Engineer: The target is the transcriptional regulator MraZ, from the Terrabacteria group.

Target sequence: MFLGEYQHVLDAKGRLSLPVKYRAEMTGKLVVAKGLGECLYVYSAEEYRAFIRRLMEQDDFDPRFRQVRRFFTSGAIETELDSAGRISLPANLREHAHLEKEVAVIGNGNRIELWDAARWAAYNGETAERIEDVARELAELGIL

Starting nanobody binder: EVQLVESGGGLVQAGGSLRLSCVASGIDIENSFMAWYRQPPGNERDWVATIFLVYIEYADSVKGRFTVSRDNAKNTLYLQMNSLEPEDTATYYCWDYYGDIWGQGTLVTVSS

Predicted starting complex, target first:
Amino acid sequence: MFLGEYQHVLDAKGRLSLPVKYRAEMTGKLVVAKGLGECLYVYSAEEYRAFIRRLMEQDDFDPRFRQVRRFFTSGAIETELDSAGRISLPANLREHAHLEKEVAVIGNGNRIELWDAARWAAYNGETAERIEDVARELAELGIL
Amino acid sequence: EVQLVESGGGLVQAGGSLRLSCVASGIDIENSFMAWYRQPPGNERDWVATIFLVYIEYADSVKGRFTVSRDNAKNTLYLQMNSLEPEDTATYYCWDYYGDIWGQGTLVTVSS
């Protein structure tokens, strides 16, 4: 379970420290993939297997599921934390998420999200203005 | 150009083992979304196993008996088949999901 929000700095070699609180659940292999909204998703091996399994279970010849699978799998990499608790982000993934220096590291339950810090701040500003309307709609559907 | 070449098929007695190989060119196996399928005589192709990074899944009919793996240095995908049964008789294919490319297949015959 990944919770909270941190701000870390990408080094000149494209490496980013994970918050110490998250490292205990990121032992061994982990996967970095493209995320929706021009961010990156970071999964433990276990969580990535579960995520892909759910995507594969939805495949009943709908080409939209093929496109979504391709989005989340193309460019994804398998990596590990180094001895200093850093992940190495390849250039194509940094370009997708516009990561240059300051990175917002976001806990999102079963995954970590990496956002450009300024883009994350802008996203939160817009979402804060809309969240009450969204919550009302979900409550009317019985989801909240 | 992507090419996939299967090998390692043959005749084996029930209870035996075989290891199939799929040698790839034009793609890197390490980051490829790959699968094994099989086509029993006179039947349609059936899914056997999928491998992509840490994601590995098997059809229920082969779980515990078959293992998919890869050797990135040889750019080769493997299917280790243990405890073979006559119903495992089929032509086995490897498949590249992104390119929708199939190999030519390798025949496995399991005698009772």

Analyst: Every structure and every effect on binding here is a computational prediction, not a measurement.

Engineer: Numbering sequentially along each chain, binder F52 in CDR2 rests on target Y48 and T73. Binder Y98 in CDR3 lies against target R70 and hydrogen-bonds to R70, T73 and S74. Say we engineer in F52V+Y98F. Gain, loss, or no real change?

Analyst: A predicted loss, with no reliable bound structure. Losing a ring at 52 or a hydroxyl at 98 could each matter. The starting design remains the running best.

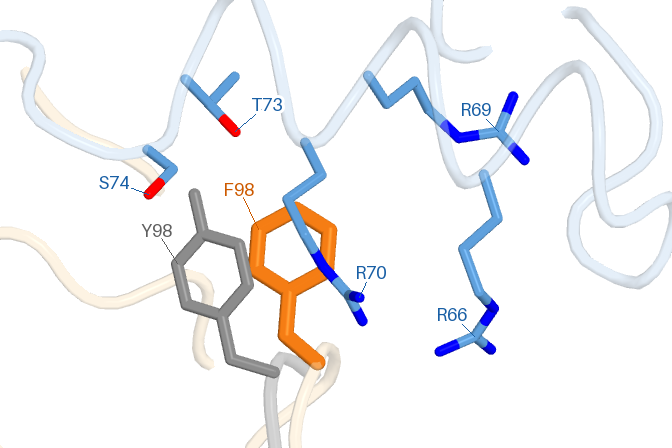
Y98F beside target R70, T73 and S74, with the old side chain gray, the new one orange and target residues blue. Each close-up shows one of several predicted models, with close polar atoms joined by dashes; the text follows the consensus of the predictions, so the two can differ.

Engineer: Binder Y97 in CDR3 only grazes target R66, R69 and R70. If we make Y97D, do we lose affinity?

Analyst: No, we are predicted to gain it. D97 forms salt bridges with target R69 and R70 and keeps close enough for a backbone hydrogen bond to R70, while binder Y98 loses its own. Binder F33 also reaches target R69. A negative charge probably suits this arginine cluster. Y97D joins the running best.

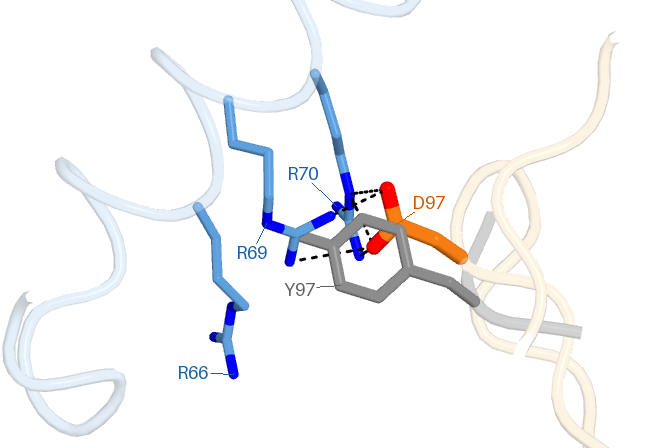
Y97D beside target R66, R69 and R70.

Engineer: In CDR2, binder L53 touches target V31, A76, I77 and E78, and binder V54 touches target K29, V31, A45, Y48 and E78. Does the L53K+V54I variant lose affinity?

Analyst: Yes, the predicted loss is large, and no convincing complex emerges. Lysine may be ill suited to a mostly nonpolar patch, or isoleucine may crowd its site; this trial can't separate them.

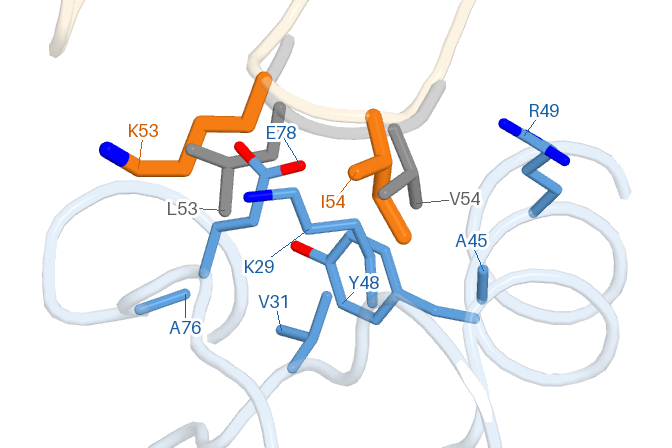
L53K+V54I near target V31, A45, Y48, A76 and E78.

Engineer: Back to binder F52, against target Y48 and T73. If F52H were adopted, would it be worth keeping?

Analyst: Yes, predicted binding improves greatly. H52 retains those contacts, adds target I52 and hydrogen-bonds to Y48, though binder V54 slips off target V31. Histidine likely works because it combines a flat ring with nitrogens that can pair with a hydroxyl. The running best now carries F52H and Y97D.

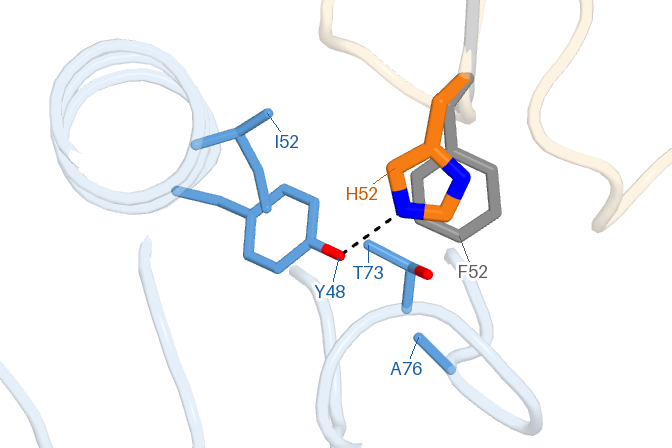
F52H beside target Y48, I52 and T73.

Engineer: Binder Y55 in CDR2 lies along a target helix, on R49, I52, R53 and M56. Which way does affinity move with Y55H?

Analyst: Sharply downward, in the prediction. H55 keeps target I52, R53 and M56 but loses R49. The smaller, more polar ring probably covers this stretch less well.

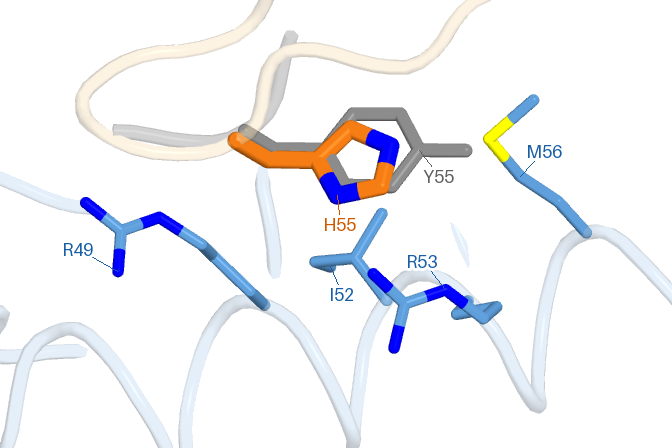
Y55H beside target R49, I52, R53 and M56.

Engineer: In the running best, binder V54 sits among target A45, Y48, R49 and E78. Say we put in V54D. Gain, loss, or no real change?

Analyst: A large predicted loss, with no dependable placement of the binder. Aspartate would put a charge in a partly nonpolar site, next to the negative target E78, which may explain it.

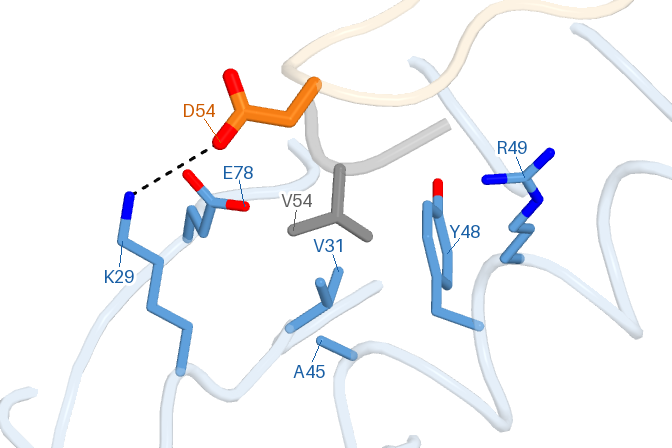
V54D near target A45, Y48, R49 and E78.

Engineer: If we change that same valine with V54M, do we lose affinity?

Analyst: Yes, predicted affinity falls. M54 touches target V31, A45 and E78 but gives up Y48 and R49, and binder L53 loses target I77. The site seems to want a compact shape as well as nonpolar character.

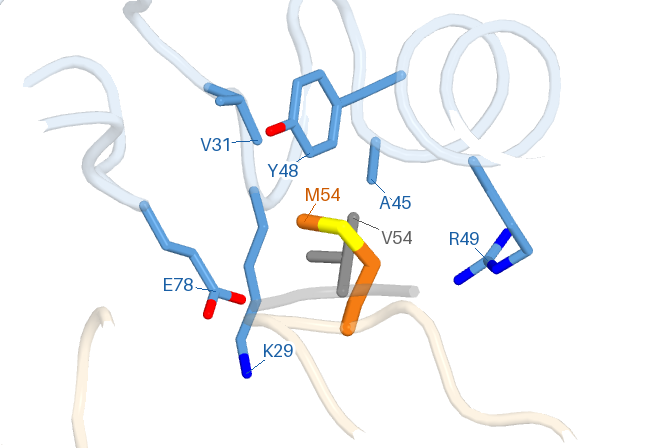
V54M near target V31, A45, Y48, R49 and E78.

Engineer: Binder Y55 still spans target R49, I52, R53 and M56, while binder Y98 now only brushes target R70 and S74. Does Y55M+Y98Q lose affinity?

Analyst: Yes, heavily, as modelled. M55 misses target R53, Q98 finds no lasting partner, and binder V54 loses target Y48 and R49. Binder T50 picks up target M56. Removing either aromatic ring could be responsible.

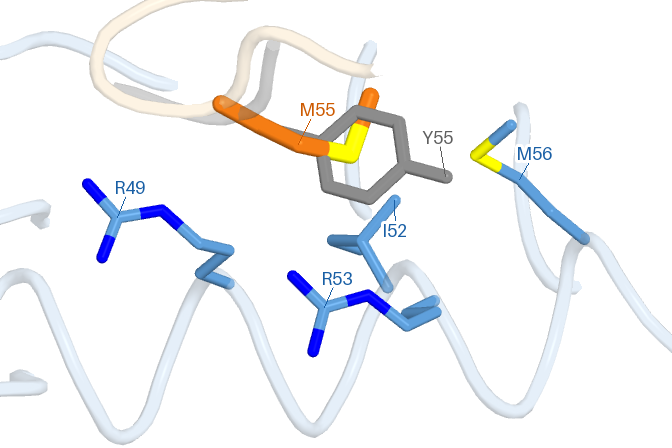
Y55M beside target R49, I52, R53 and M56.

Engineer: Target E78 is one of binder V54's neighbors, along with A45, Y48 and R49. Would V54K be worth keeping?

Analyst: No, predicted binding declines steeply. K54 touches only target E78, without a salt bridge, and the binder shifts. Its L53 leaves target A76, I77 and E78, while its framework Y37 and W47 meet target M56. A long, charged side chain apparently can't fit where valine does.

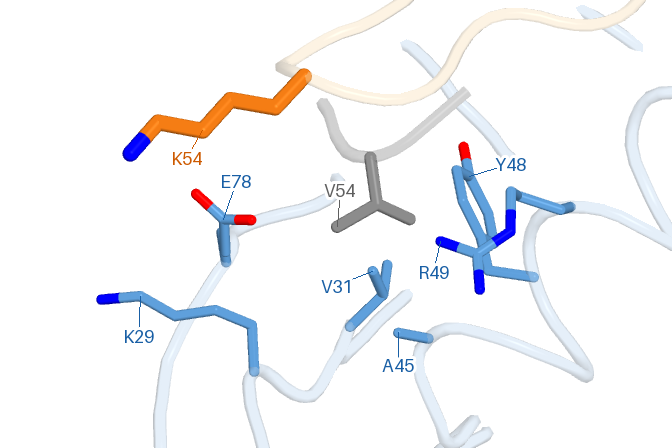
V54K near target A45, Y48, R49 and E78.

Engineer: Binder H52 hydrogen-bonds to target Y48 and touches I52 and T73; binder Y98 skims target R70 and S74. Where does affinity go with H52L+Y98E?

Analyst: Far downward, by prediction. L52 keeps target I52 and T73 but loses Y48 entirely. E98 rests on target R70 without a salt bridge, and binder F33 loses target T73. The missing Y48 bond is a plausible cause, though neither swap is isolated.

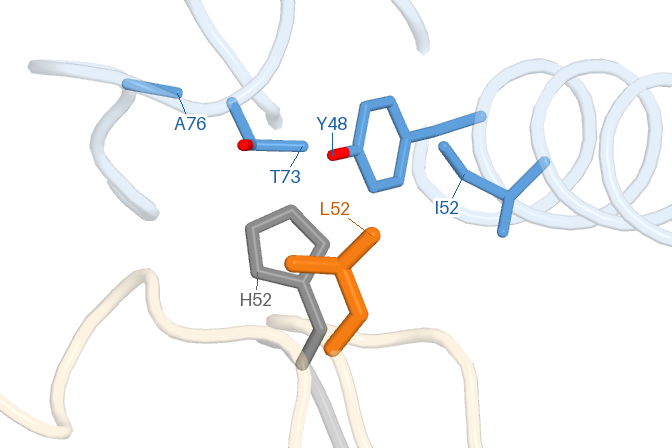
H52L beside target Y48, I52 and T73.

Engineer: Take binder H52 again, bonded to target Y48, and binder L53, on target V31, A76, I77 and E78. With H52T+L53F, is it gain, loss, or no real change?

Analyst: A large computed loss, and no trustworthy complex to inspect. Threonine may be too short to reach target Y48, or phenylalanine too bulky for leucine's place.

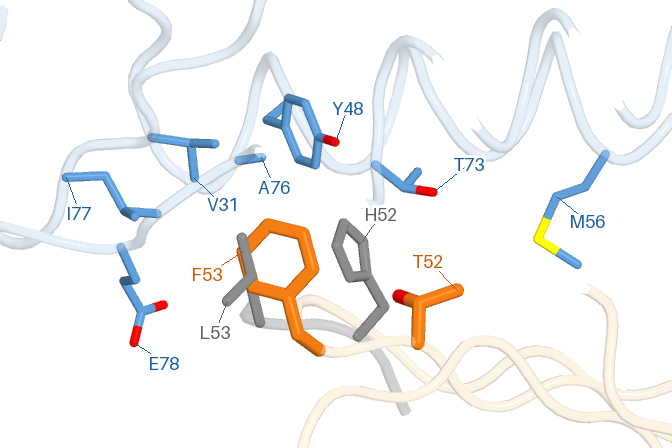
H52T+L53F near target V31, Y48, T73, A76 and I77.

Engineer: Binder V54 and Y55 together cover the target helix from A45 to M56. If we make V54M+Y55E, do we lose affinity?

Analyst: Yes, predicted affinity falls a long way, and the binding arrangement is left uncertain. V54M was already unfavorable alone. Glutamate may add to that by removing the ring that covers target I52 and M56, despite the arginines nearby.

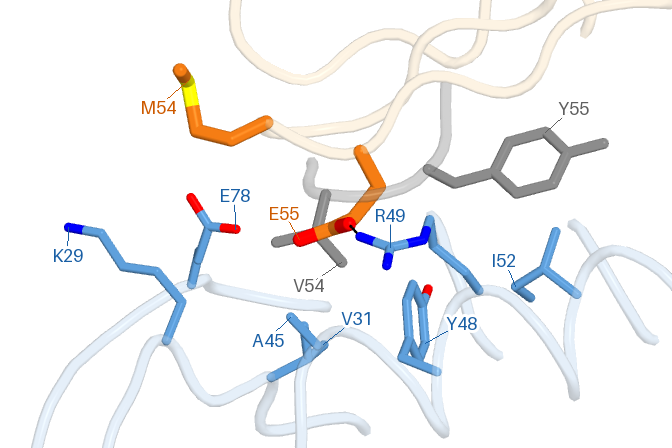
V54M+Y55E near target A45, Y48, R49 and I52.

Engineer: Binder D97 now has salt bridges to target R66, R69 and R70, plus backbone hydrogen bonds. Does the D97S variant lose affinity?

Analyst: Yes, a great deal is predicted to go. S97 makes only glancing contact with target R70. Binder Y98 gains contacts with target R70 and S74, but they don't compensate. Being small and polar seems insufficient at 97 without the charge.

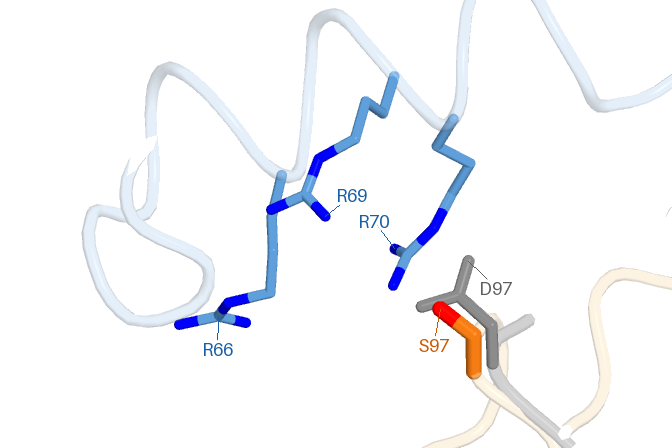
D97S beside target R66, R69 and R70.

Engineer: Binder E57 in CDR2 forms a salt bridge with target R53, and binder Y98 is loosely against target R70 and S74. Would E57D+Y98H be worth adopting?

Analyst: Yes, predicted binding improves. D57 loses the bridge and has no stable target contact, while H98 hydrogen-bonds to target T73 and nestles against T73 and S74. Those contacts may outweigh the bridge, but the credit belongs to the pair. Both swaps enter the running best.

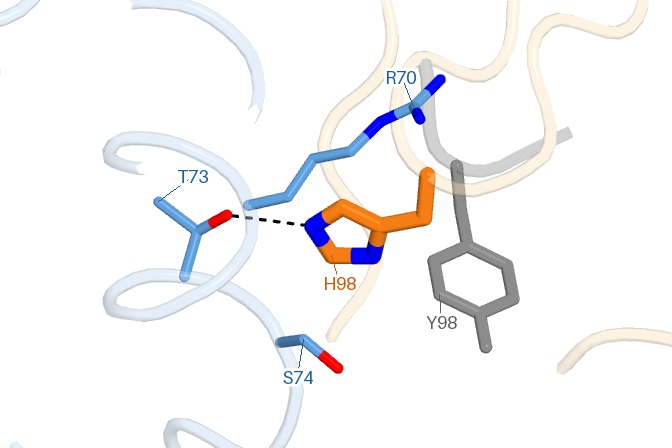
Y98H beside target R70, T73 and S74.

Engineer: Binder D100 in CDR3 has a salt bridge to target R66. Which direction does affinity take with D100T?

Analyst: Strongly downward, in the prediction. T100 trades the bridge for a hydrogen bond to target R70. Binder H98 also loses target T73, and binder V54 loses target K29. The charge pair may help hold CDR3 in position.

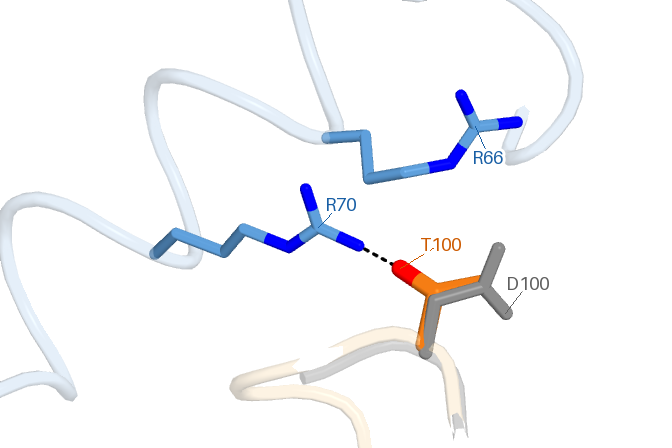
D100T beside target R66 and R70.

Engineer: Binder L53 now rests on target V31, A76 and I77. Say we engineer in L53I. Gain, loss, or no real change?

Analyst: A predicted loss. I53 keeps target V31 and A76 and exchanges I77 for Y48 and E78, while binder H52 loses target I52. Branching nearer the backbone may nudge the loop, but with contacts both gained and lost, the cause is unclear.

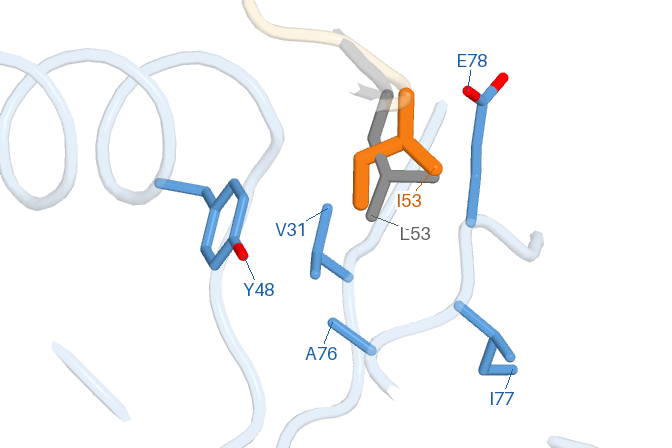
L53I near target V31, Y48, A76, I77 and E78.

Engineer: Binder S32 in CDR1 has no consistent target contact, and binder D97 bridges to target R66, R69 and R70. If we make S32A+D97Y, do we lose affinity?

Analyst: Yes, modelled affinity falls. A32 stays out of contact. Y97 lies against the arginines and keeps the backbone bond to target R70, but the salt bridges disappear and binder F33 loses target R69. That fits the earlier preference for aspartate over tyrosine, though S32A could contribute.

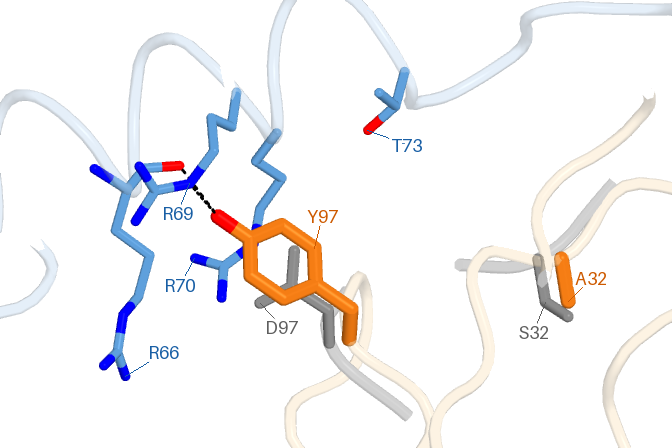
S32A+D97Y, with target R66, R69, R70 and T73.

Engineer: Returning to binder D100 and its bridge to target R66, does D100Y lose affinity?

Analyst: Yes, it is predicted to. Y100 hardly reaches target R66. As with threonine, a neutral side chain seems unable to replace the charge pair.

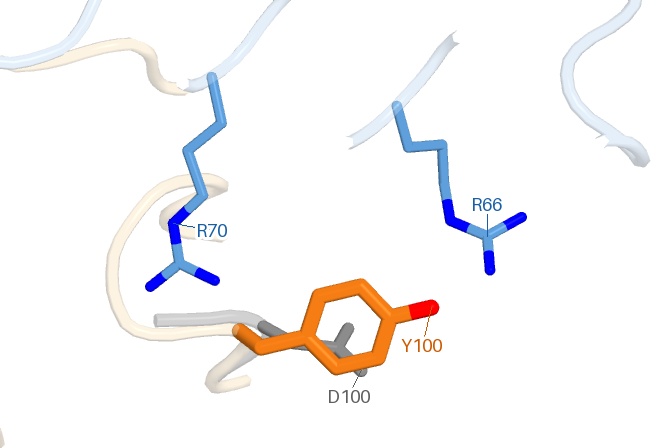
D100Y beside target R66 and R70.

Engineer: Which design comes out best overall?

Analyst: The one carrying F52H+E57D+Y97D+Y98H. Its predicted binding is far better than the starting design's, with moderate confidence in the interface.

Final sequence: EVQLVESGGGLVQAGGSLRLSCVASGIDIENSFMAWYRQPPGNERDWVATIHLVYIDYADSVKGRFTVSRDNAKNTLYLQMNSLEPEDTATYYCWDDHGDIWGQGTLVTVSS

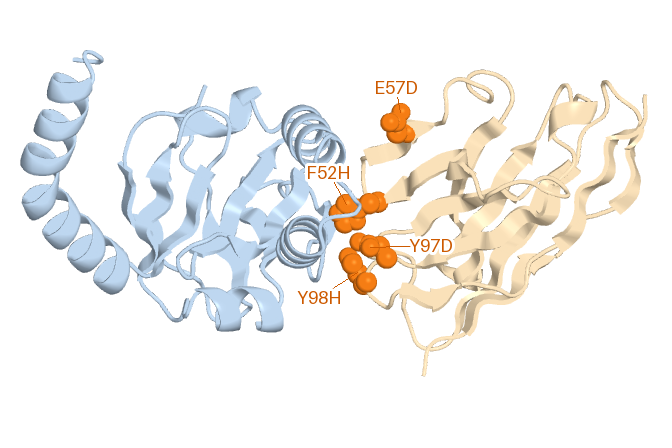
The final complex, with the target pale blue, the binder pale orange and side chains that differ from the start as orange spheres.

Engineer: So what does this target want from a binder?

Analyst: In CDR3, the predictions favor aspartates at binder 97 and 100, facing the target's R66, R69 and R70 cluster. In CDR2, they favor histidine at 52 to bond with target Y48, leucine at 53 on target V31, A76 and I77, compact valine at 54, and tyrosine at 55 across target R49, I52, R53 and M56.

Histidine at binder 98, bonded to target T73, is favored together with D57. Binder F33 on target M56, R69 and T73, and the bridge from binder framework R70 to target E78, also support the modelled interface, though no swap tests them.

The predictions argue against neutralizing 97 or 100, putting charge or extra length at 54, and shrinking the ring at 55. A nearby opposite charge is not enough to justify a swap: the side chain also has to fit.